Nanobody Design Review: A Bacterial Cyclic Nucleotide-Binding Domain

The target is a cyclic nucleotide-binding domain-containing protein from Bacteria, and the sequence used here may be one domain of it. The binder is a nanobody of 115 residues. The structures and binding outcomes below all come from computation; none has been measured.

Target sequence: MSELARIETVVFLQSVDVFSYCKAEEVLRIAAIAQERSVAAGEKIYSANEPAEAMFCVVRGSVKVEPGNGETKIVGPLATFGGVDILRSRLRTTSATAETDTLLLAIESDDLFDLLSNNIEIVKALFRHLIERFQHE

Starting nanobody sequence: QVQLVESGGGLVQAGGSLRLSCAASGFTHPPIVSAWYRQAPGKEREWVAAINARNGFTKYADSVKGRFTISRDNAKNTVYLQMNSLKPEDTAVYYCYVDSDETYWGQGTQVTVSA

Predicted starting complex, target first:
């Protein structure tokens, strides 16, 4: 049985950084493809050099994302991880491990791309987020 | 250069209140998510509360829900943590966290709650 009710999932996803420009109806479609994943403290979520097949949103808990070189990141609620690699269709360049008992929403890359191919407004919202995150205006 | 400066920490008796502030400067992109983490001696850093800067949605760790309130003043680019009904187990260094173009951490402010 899911830990989150459907309405709670929609409200949460609308406030996740990458989806914050999506409208409620668009978030409803994203919620339909999101799957809960509970991970125990210390459990690997993915390792470097694995195929990037999902992106993740943190519902509660925290995740350590360790690049091969460079600074370790801690990702907490309302933030996402693993999404850049699936957009580039690349292997994981980082490893992700739960720091504490953690609840995630996973969105598989195939499901995401199917959704995007039929929902231009979601694509536009994602582009707006990426532009604001990675470029100066 | 991005800087996060926490303030408002200190010593307080159990049942008391403190308000932490995190002033952010040097950002070239608007913050997206702000949060507070804490680290007690000998423990891992843990998430406490988060706020989405665009729509104001908040989320709290179960251990602080109902006692702590995160808020944000977008005009001042400042995030607050109102901590009420403090308990000795809330004793920790509290860190400000901001997600924008990258993730940024403050240097921390000590909160000590005496029995």
């Amino acid at each position: 049985m899911s830990e989150l009710a459907r309405i709670e999932t929609v409200v949460f996803l609308q406030s996740v950084d990458v989806f914050s420009y999506c409208k409620a109806e668009e978030v409803l479609r994203i919620a339909a493809i999101a799957q809960e994943r509970s991970v125990a403290a210390g459990e690997k979520i993915y390792s470097a050099n694995e195929p990037a097949e999902a992106m993740f949103c943190v519902v509660r808990g925290s995740v350590k994302v360790e690049p091969g070189n460079g600074e370790t990141k801690i990702v907490g609620p309302l933030a996402t991880f693993g999404g850049v690699d699936i957009l580039r269709s690349r292997l994981r360049t980082t490893s992700a491990t739960a720091e504490t008992d953690t609840l995630l929403l996973a969105i598989e890359s195939d499901d995401l791309f199917d959704l995007l191919s039929n929902n231009i407004e979601i694509v536009k919202a994602l582009f707006r987020h990426l532009i604001e995150r990675f470029q100066h205006e | 250069q991005v800087q996060l400066v926490e303030s408002g920490g200190g010593l307080v008796q159990a049942g008391g209140s403190l308000r932490l502030s995190c002033a952010a400067s040097g950002f070239t992109h608007p913050p997206i998510v702000s949060a507070w983490y804490r680290q007690a001696p000998g423990k891992e850093r843990e998430w406490v509360a988060a706020i989405n800067a665009r729509n104001g949605f908040t989320k709290y760790a179960d251990s602080v829900k109902g006692r702590f309130t995160i808020s944000r003043d977008n005009a001042k680019n400042t995030v607050y943590l109102q901590m009420n009904s403090l308990k000795p187990e809330d004793t920790a260094v509290y860190y400000c966290y901001v997600d924008s173009d990258e993730t940024y951490w403050g240097q921390g402010t000590q909160v000590t709650v005496s029995a």

Residues are numbered sequentially along each chain, not by an antibody scheme. The site on the target is mixed in character. An early helix offers V11, F12, S15 and D17, and a late helix offers H129, E132, R133 and F134. Between them, strands present V59, K73, I74 and L78. A binder therefore meets a greasy patch around V11, F12 and L78, with charged and polar groups close by. In the starting model, CDR2 lay over the greasy patch, while CDR1 and CDR3 reached towards D17, R133 and the chain's end at H136. Each round below was judged against the working design, meaning the best design up to that point.

Round 1. The mutation was F57Y, in CDR2. F57 packed on the target's V11, S15 and L78. For the F57Y variant, we'd expect binding to be stronger than the starting design's, and it became the working design. Y57 kept all three contacts. Nearby, binder N52 now packed on S15, while R54 exchanged its salt bridge with E132 and its hydrogen bond to Y21 for one to the backbone of S20. A likely reason is that tyrosine keeps the aromatic ring for the greasy patch and adds a hydroxyl that tolerates the polar edge near S15.

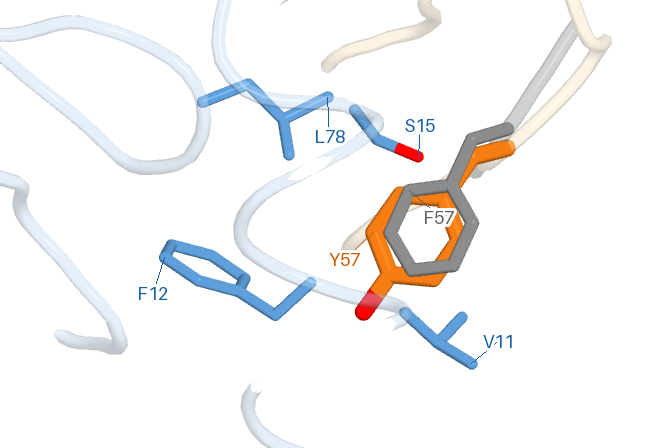
Close-up of F57Y with target residues V11, F12, S15 and L78; the old side chain is gray, the new one orange and the target's residues blue. These views use one predicted model apiece and draw its polar contacts as dashes; the text follows the consensus of the predictions, so the two can differ.

Round 2. Two mutations came together: R54G in CDR2 and D101N in CDR3. R54 hydrogen-bonded to the backbone of S20 and packed on S20 and Y21, and D101 hydrogen-bonded to and packed on H136. Swapping in R54G and D101N was predicted to leave a much weaker binder of the target, so the working design stayed. The model gave no reliable interface for the pair, so no new contacts can be described. Glycine has no side chain to replace what R54 did, which may account for part of the loss, but the two changes were not separated.

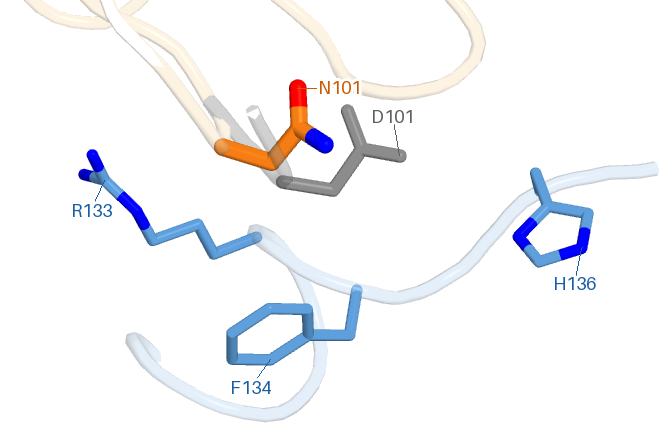
Close-up of D101N with target residues R133, F134 and H136.

Round 3. The mutation was V33I, in CDR1. V33 packed on the target's D17 and L78. Should V33I be adopted, the target would be expected to be held about equally tightly; the working design kept its valine. I33 packed on the same two residues. Both side chains are branched and greasy, and the extra carbon seems to have found nothing new to touch.

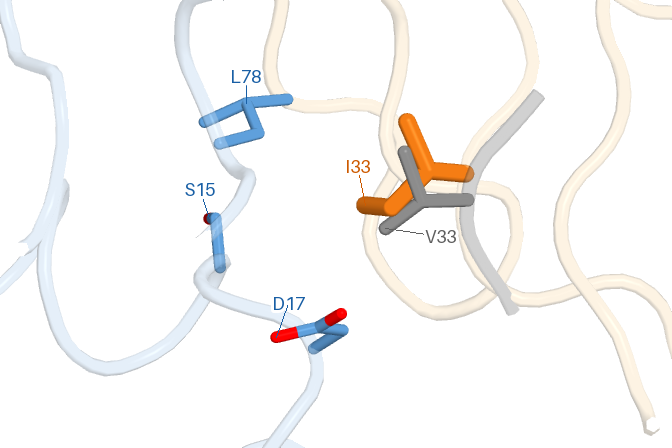
Close-up of V33I with target residues S15, D17 and L78.

Round 4. H29F and I32S were made together, both in CDR1. H29 hydrogen-bonded to and packed on the target's E132, while I32 made only light contact with D17, S20 and H129. For this double variant, we'd expect binding to be weaker than the working design's, and it was set aside. F29 kept only a faint contact with H136, and S32 only faint ones with D17 and R133. In CDR2, N52 lost its packing on S15, and the hydrogen bonds of R54 and N55 shifted to other partners. Phenylalanine cannot hydrogen-bond to E132 through its side chain, which probably contributed, though the share of each mutation is unknown.

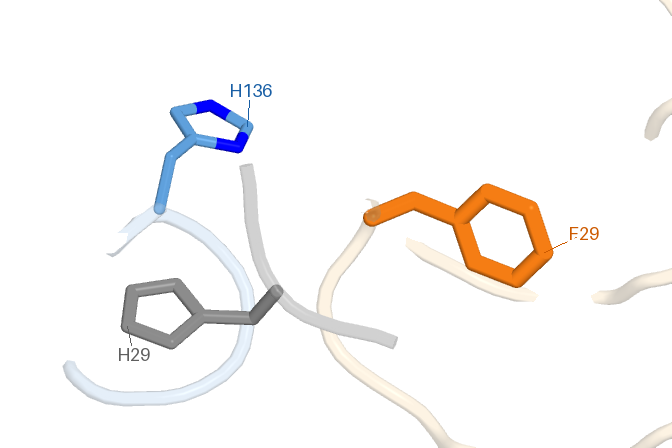
Close-up of H29F with target residue H136, the old binder laid onto the new pose.

Round 5. V33L in CDR1 was paired with N55D in CDR2. V33 packed on D17 and L78, and N55 hydrogen-bonded to S15. Swapping in the pair was predicted to leave the binder about as good as before, and the working design was not changed. L33 packed on L78 and A79 instead of D17, and D55 still hydrogen-bonded to S15. Elsewhere, H29 lost its packing on E132 and A50 its packing on L78. The main roles survived, greasy contact at 33 and a hydrogen bond at 55, which fits the small overall effect.

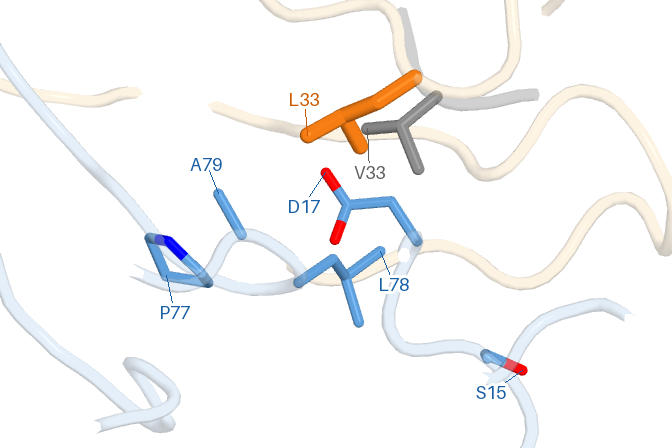
Close-up of V33L with target residues S15, D17, P77, L78 and A79.

Round 6. The mutation was I32Y, in CDR1. I32 touched the target's D17, S20 and H129 only lightly. Should I32Y be adopted, the target would be expected to be held more weakly, so isoleucine stayed. Y32 in fact packed on D17, H129 and R133, which is more contact than before, while R54 lost its hydrogen bond to the backbone of S20. The contacts at position 32 do not explain the result; the larger ring may have disturbed its surroundings, but that is only a guess.

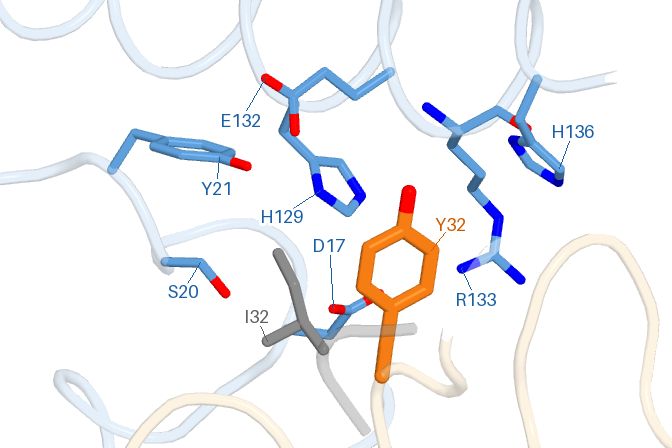
Close-up of I32Y with target residues D17, S20, Y21, H129, E132, R133 and H136.

Round 7. The mutation was D99E, in CDR3. D99 formed salt bridges with the target's K73 and R133. For the D99E variant, we'd expect binding to be much weaker than the working design's, and aspartate was kept. No trustworthy placement came out of the model, so where E99 would sit is unknown. The charge was unchanged, so the longer side chain is the likelier source of trouble.

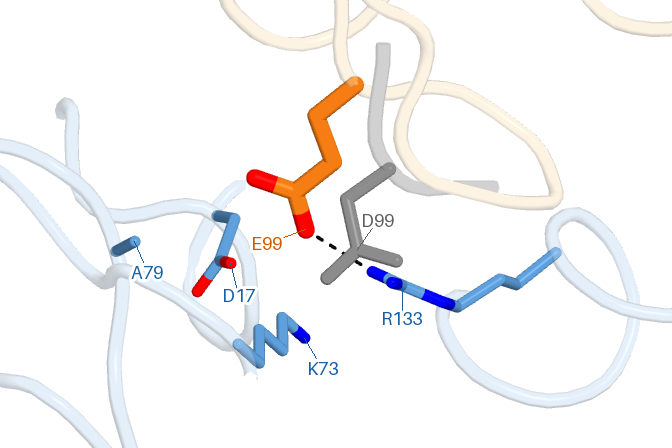
Close-up of D99E with target residues D17, K73, A79 and R133.

Round 8. The mutation was T103M, in CDR3. T103 made only a slight contact with the target's K73. Swapping in T103M was predicted to leave a far weaker binder, and threonine stayed. Again the modelled interface was too uncertain to read. The old residue's small role gives no clear explanation for so large a drop.

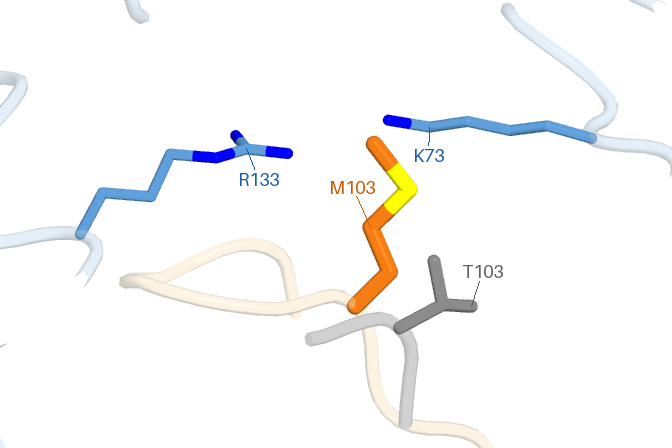
Close-up of T103M with target residues K73 and R133, the variant laid onto the earlier design's pose.

Round 9. The mutation was D99L, in CDR3, at the position that held the salt bridges with K73 and R133. Should D99L be adopted, the target would be expected to be held far more tightly, and this variant became the working design. L99 gave up both salt bridges and packed on D17. Around it, H29 gained packing on F134, I32 on R133 and W47 on R60, while H29 lost its packing on E132. D99 had also sat near D17, another acid, so removing that like charge is one plausible reason for the gain.

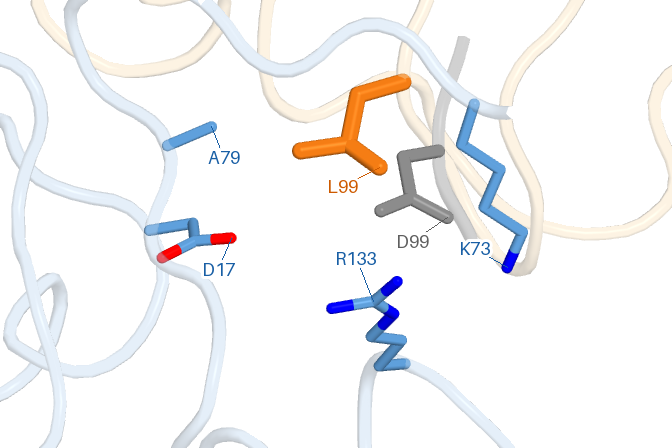
Close-up of D99L with target residues D17, K73, A79 and R133.

Round 10. D101Q and T103I were made together, both in CDR3. D101 now packed on the target's F134, and T103 still made only a slight contact with K73. For this pair, we'd expect binding to be stronger than the working design's, and both were carried forward. Q101 kept its packing on F134 and added a hydrogen bond from its own backbone to R133, while I103 packed on K73. Isoleucine's larger greasy surface could lie along the carbon chain of K73, but the gain belongs to the pair.

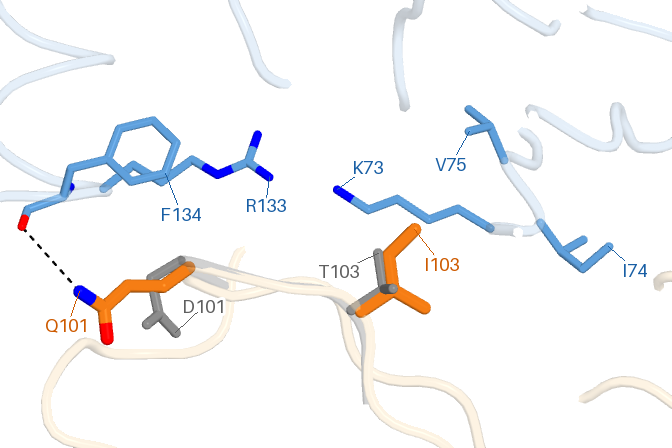
Close-up of D101Q and T103I with target residues K73, I74, V75, R133 and F134.

Round 11. Y97W and S100A were made together, again in CDR3. Y97 hydrogen-bonded to the backbone of the target's I74, and S100 hydrogen-bonded to R133 through its own backbone. Swapping in both was predicted to leave a stronger binder of the target, and they joined the working design. W97 and A100 each kept the hydrogen bond of the residue it replaced, and Y37 gained one to the backbone of G76. Since the contact at 100 runs through the backbone, losing serine's hydroxyl need not have cost anything there; which mutation helped is not known.

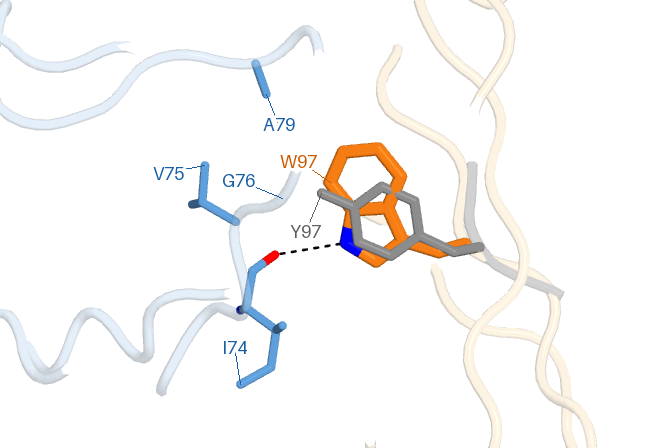
Close-up of Y97W with target residues I74, V75, G76 and A79.

Round 12. The mutation was E102P, in CDR3. E102 made only a faint contact with the target's R133. Should E102P be adopted, the target would be expected to be held far more weakly, so glutamate stayed. P102 brushed K73 instead. At a distance, T28 and H29 lost their packing on H136, and A50 its packing on L78. Proline stiffens the backbone, which may have upset a loop that relies on backbone hydrogen bonds to R133.

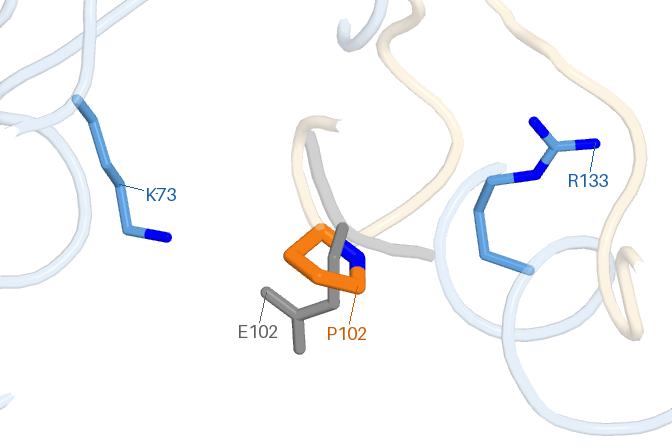
Close-up of E102P with target residues K73 and R133.

Round 13. The mutation was I32P, in CDR1. I32 now packed on the target's D17 and R133. For the I32P variant, we'd expect binding to be weaker than the working design's, and isoleucine was retained. P32 barely met D17. H29 lost its packing on R133 and F134 and its hydrogen bond to the backbone of Q135, although L99 gained packing on A79. Proline's smaller, rigid side chain probably fills this spot less well.

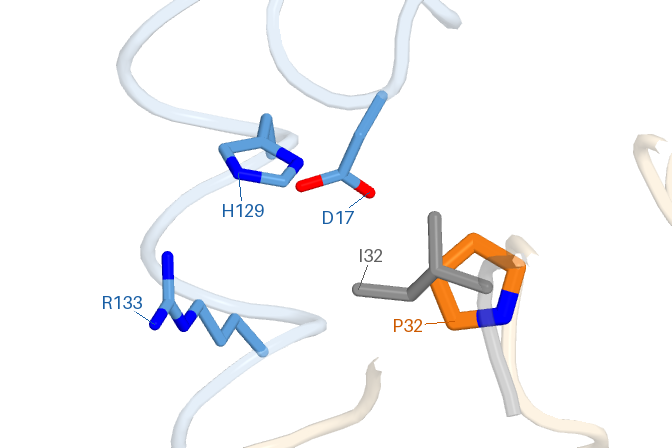
Close-up of I32P with target residues D17, H129 and R133.

Round 14. I51F and Y57F were made together in CDR2. I51 only grazed the target's L78, while Y57 packed on V11, F12, S15 and L78. Swapping in both was predicted to leave a much weaker binder, and neither was kept. F51 still only grazed L78, F57 lost F12, and H29 lost its packing on R133. Losing the tyrosine hydroxyl fits the direction seen in round 1, but the added bulk at 51 may matter as well.

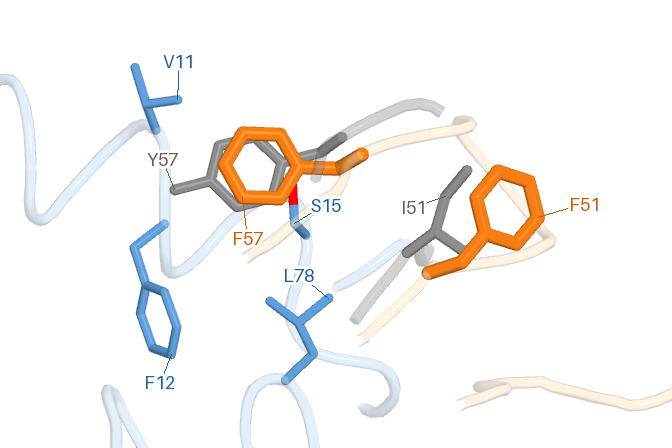
Close-up of Y57F and I51F with target residues V11, F12, S15 and L78.

Round 15. N52V and Y57E were made together in CDR2. N52 hydrogen-bonded to the backbone of the target's S15 and packed on it, and Y57 covered V11, F12, S15 and L78. Should the pair be adopted, the target would be expected to be held far more weakly, and the working design stood. The model did not settle on a dependable interface. Valine cannot make the side-chain hydrogen bond, and glutamate would set a charge against a greasy patch; either could be at fault.

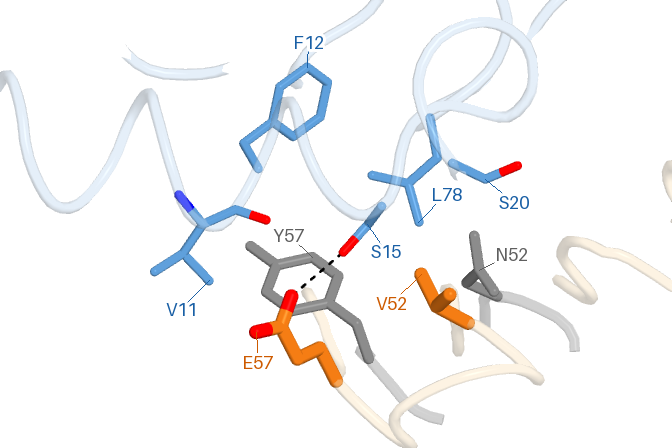
Close-up of Y57E and N52V with target residues V11, F12, S15, S20 and L78.

Round 16. A50P and N52T were made together in CDR2. A50 packed on the target's L78, and N52 held S15 as before. For this pair, we'd expect binding to be much weaker than the working design's, and it was not adopted. Here too the predicted interface was too unsure to interpret. Proline may have strained the backbone at 50, but the effect of threonine at 52 cannot be separated from it.

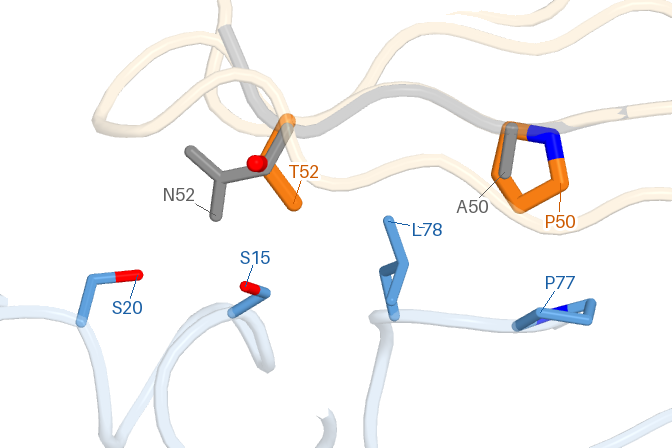
Close-up of N52T and A50P with target residues S15, S20, P77 and L78, the variant laid onto the earlier design's pose.

The working design after round 11 was therefore the best overall, and its predicted binding is far stronger than the starting nanobody's. It carries F57Y, Y97W, D99L, S100A, D101Q and T103I.

Final nanobody sequence: QVQLVESGGGLVQAGGSLRLSCAASGFTHPPIVSAWYRQAPGKEREWVAAINARNGYTKYADSVKGRFTISRDNAKNTVYLQMNSLKPEDTAVYYCWVLAQEIYWGQGTQVTVSA

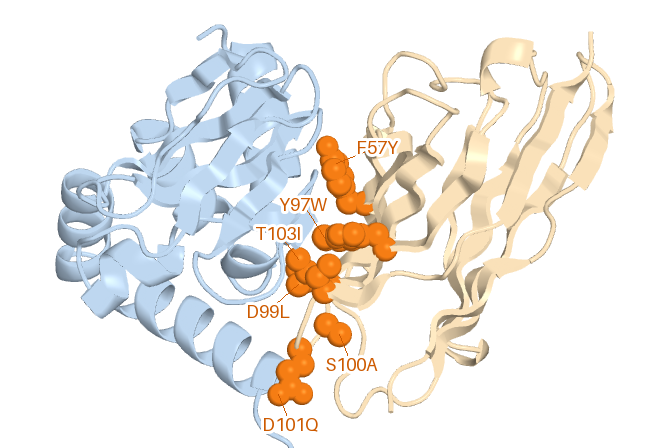
The whole final complex, with the target in pale blue, the binder in pale orange and the side chains that differ from the start as orange spheres.

What this target wants from a binder, as far as the predictions go, is a greasy, partly aromatic surface edged with well-placed polar groups. At 57 they favor tyrosine over the patch of V11, F12, S15 and L78; phenylalanine looked weaker, and glutamate failed alongside N52V. At 33 a greasy side chain suffices, with valine, isoleucine and probably leucine much alike. At 32 isoleucine is favored over tyrosine and proline, and serine did poorly alongside H29F.

At 99, beside D17, the predictions favor neutral, greasy leucine over either acid, even though K73 and R133 seem to invite a negative charge. Glutamine at 101 with isoleucine at 103, and tryptophan at 97 with alanine at 100, are favored as pairs only. Methionine at 103 fared badly before D99L was in place, so greasiness alone is not enough there.

N52 and N55 both hold S15 through polar side chains. Both replacements tried at 52 failed, though always with a partner change, so asparagine is the cautious choice; aspartate at 55 seemed tolerable. R54 is worth keeping for its contacts around S20 and Y21, though its loss was never tested alone. The predictions speak against proline at 32 and 102, and probably at 50. The framework contacts of Y37, W47, K59 and W105 were never varied, so their importance remains open.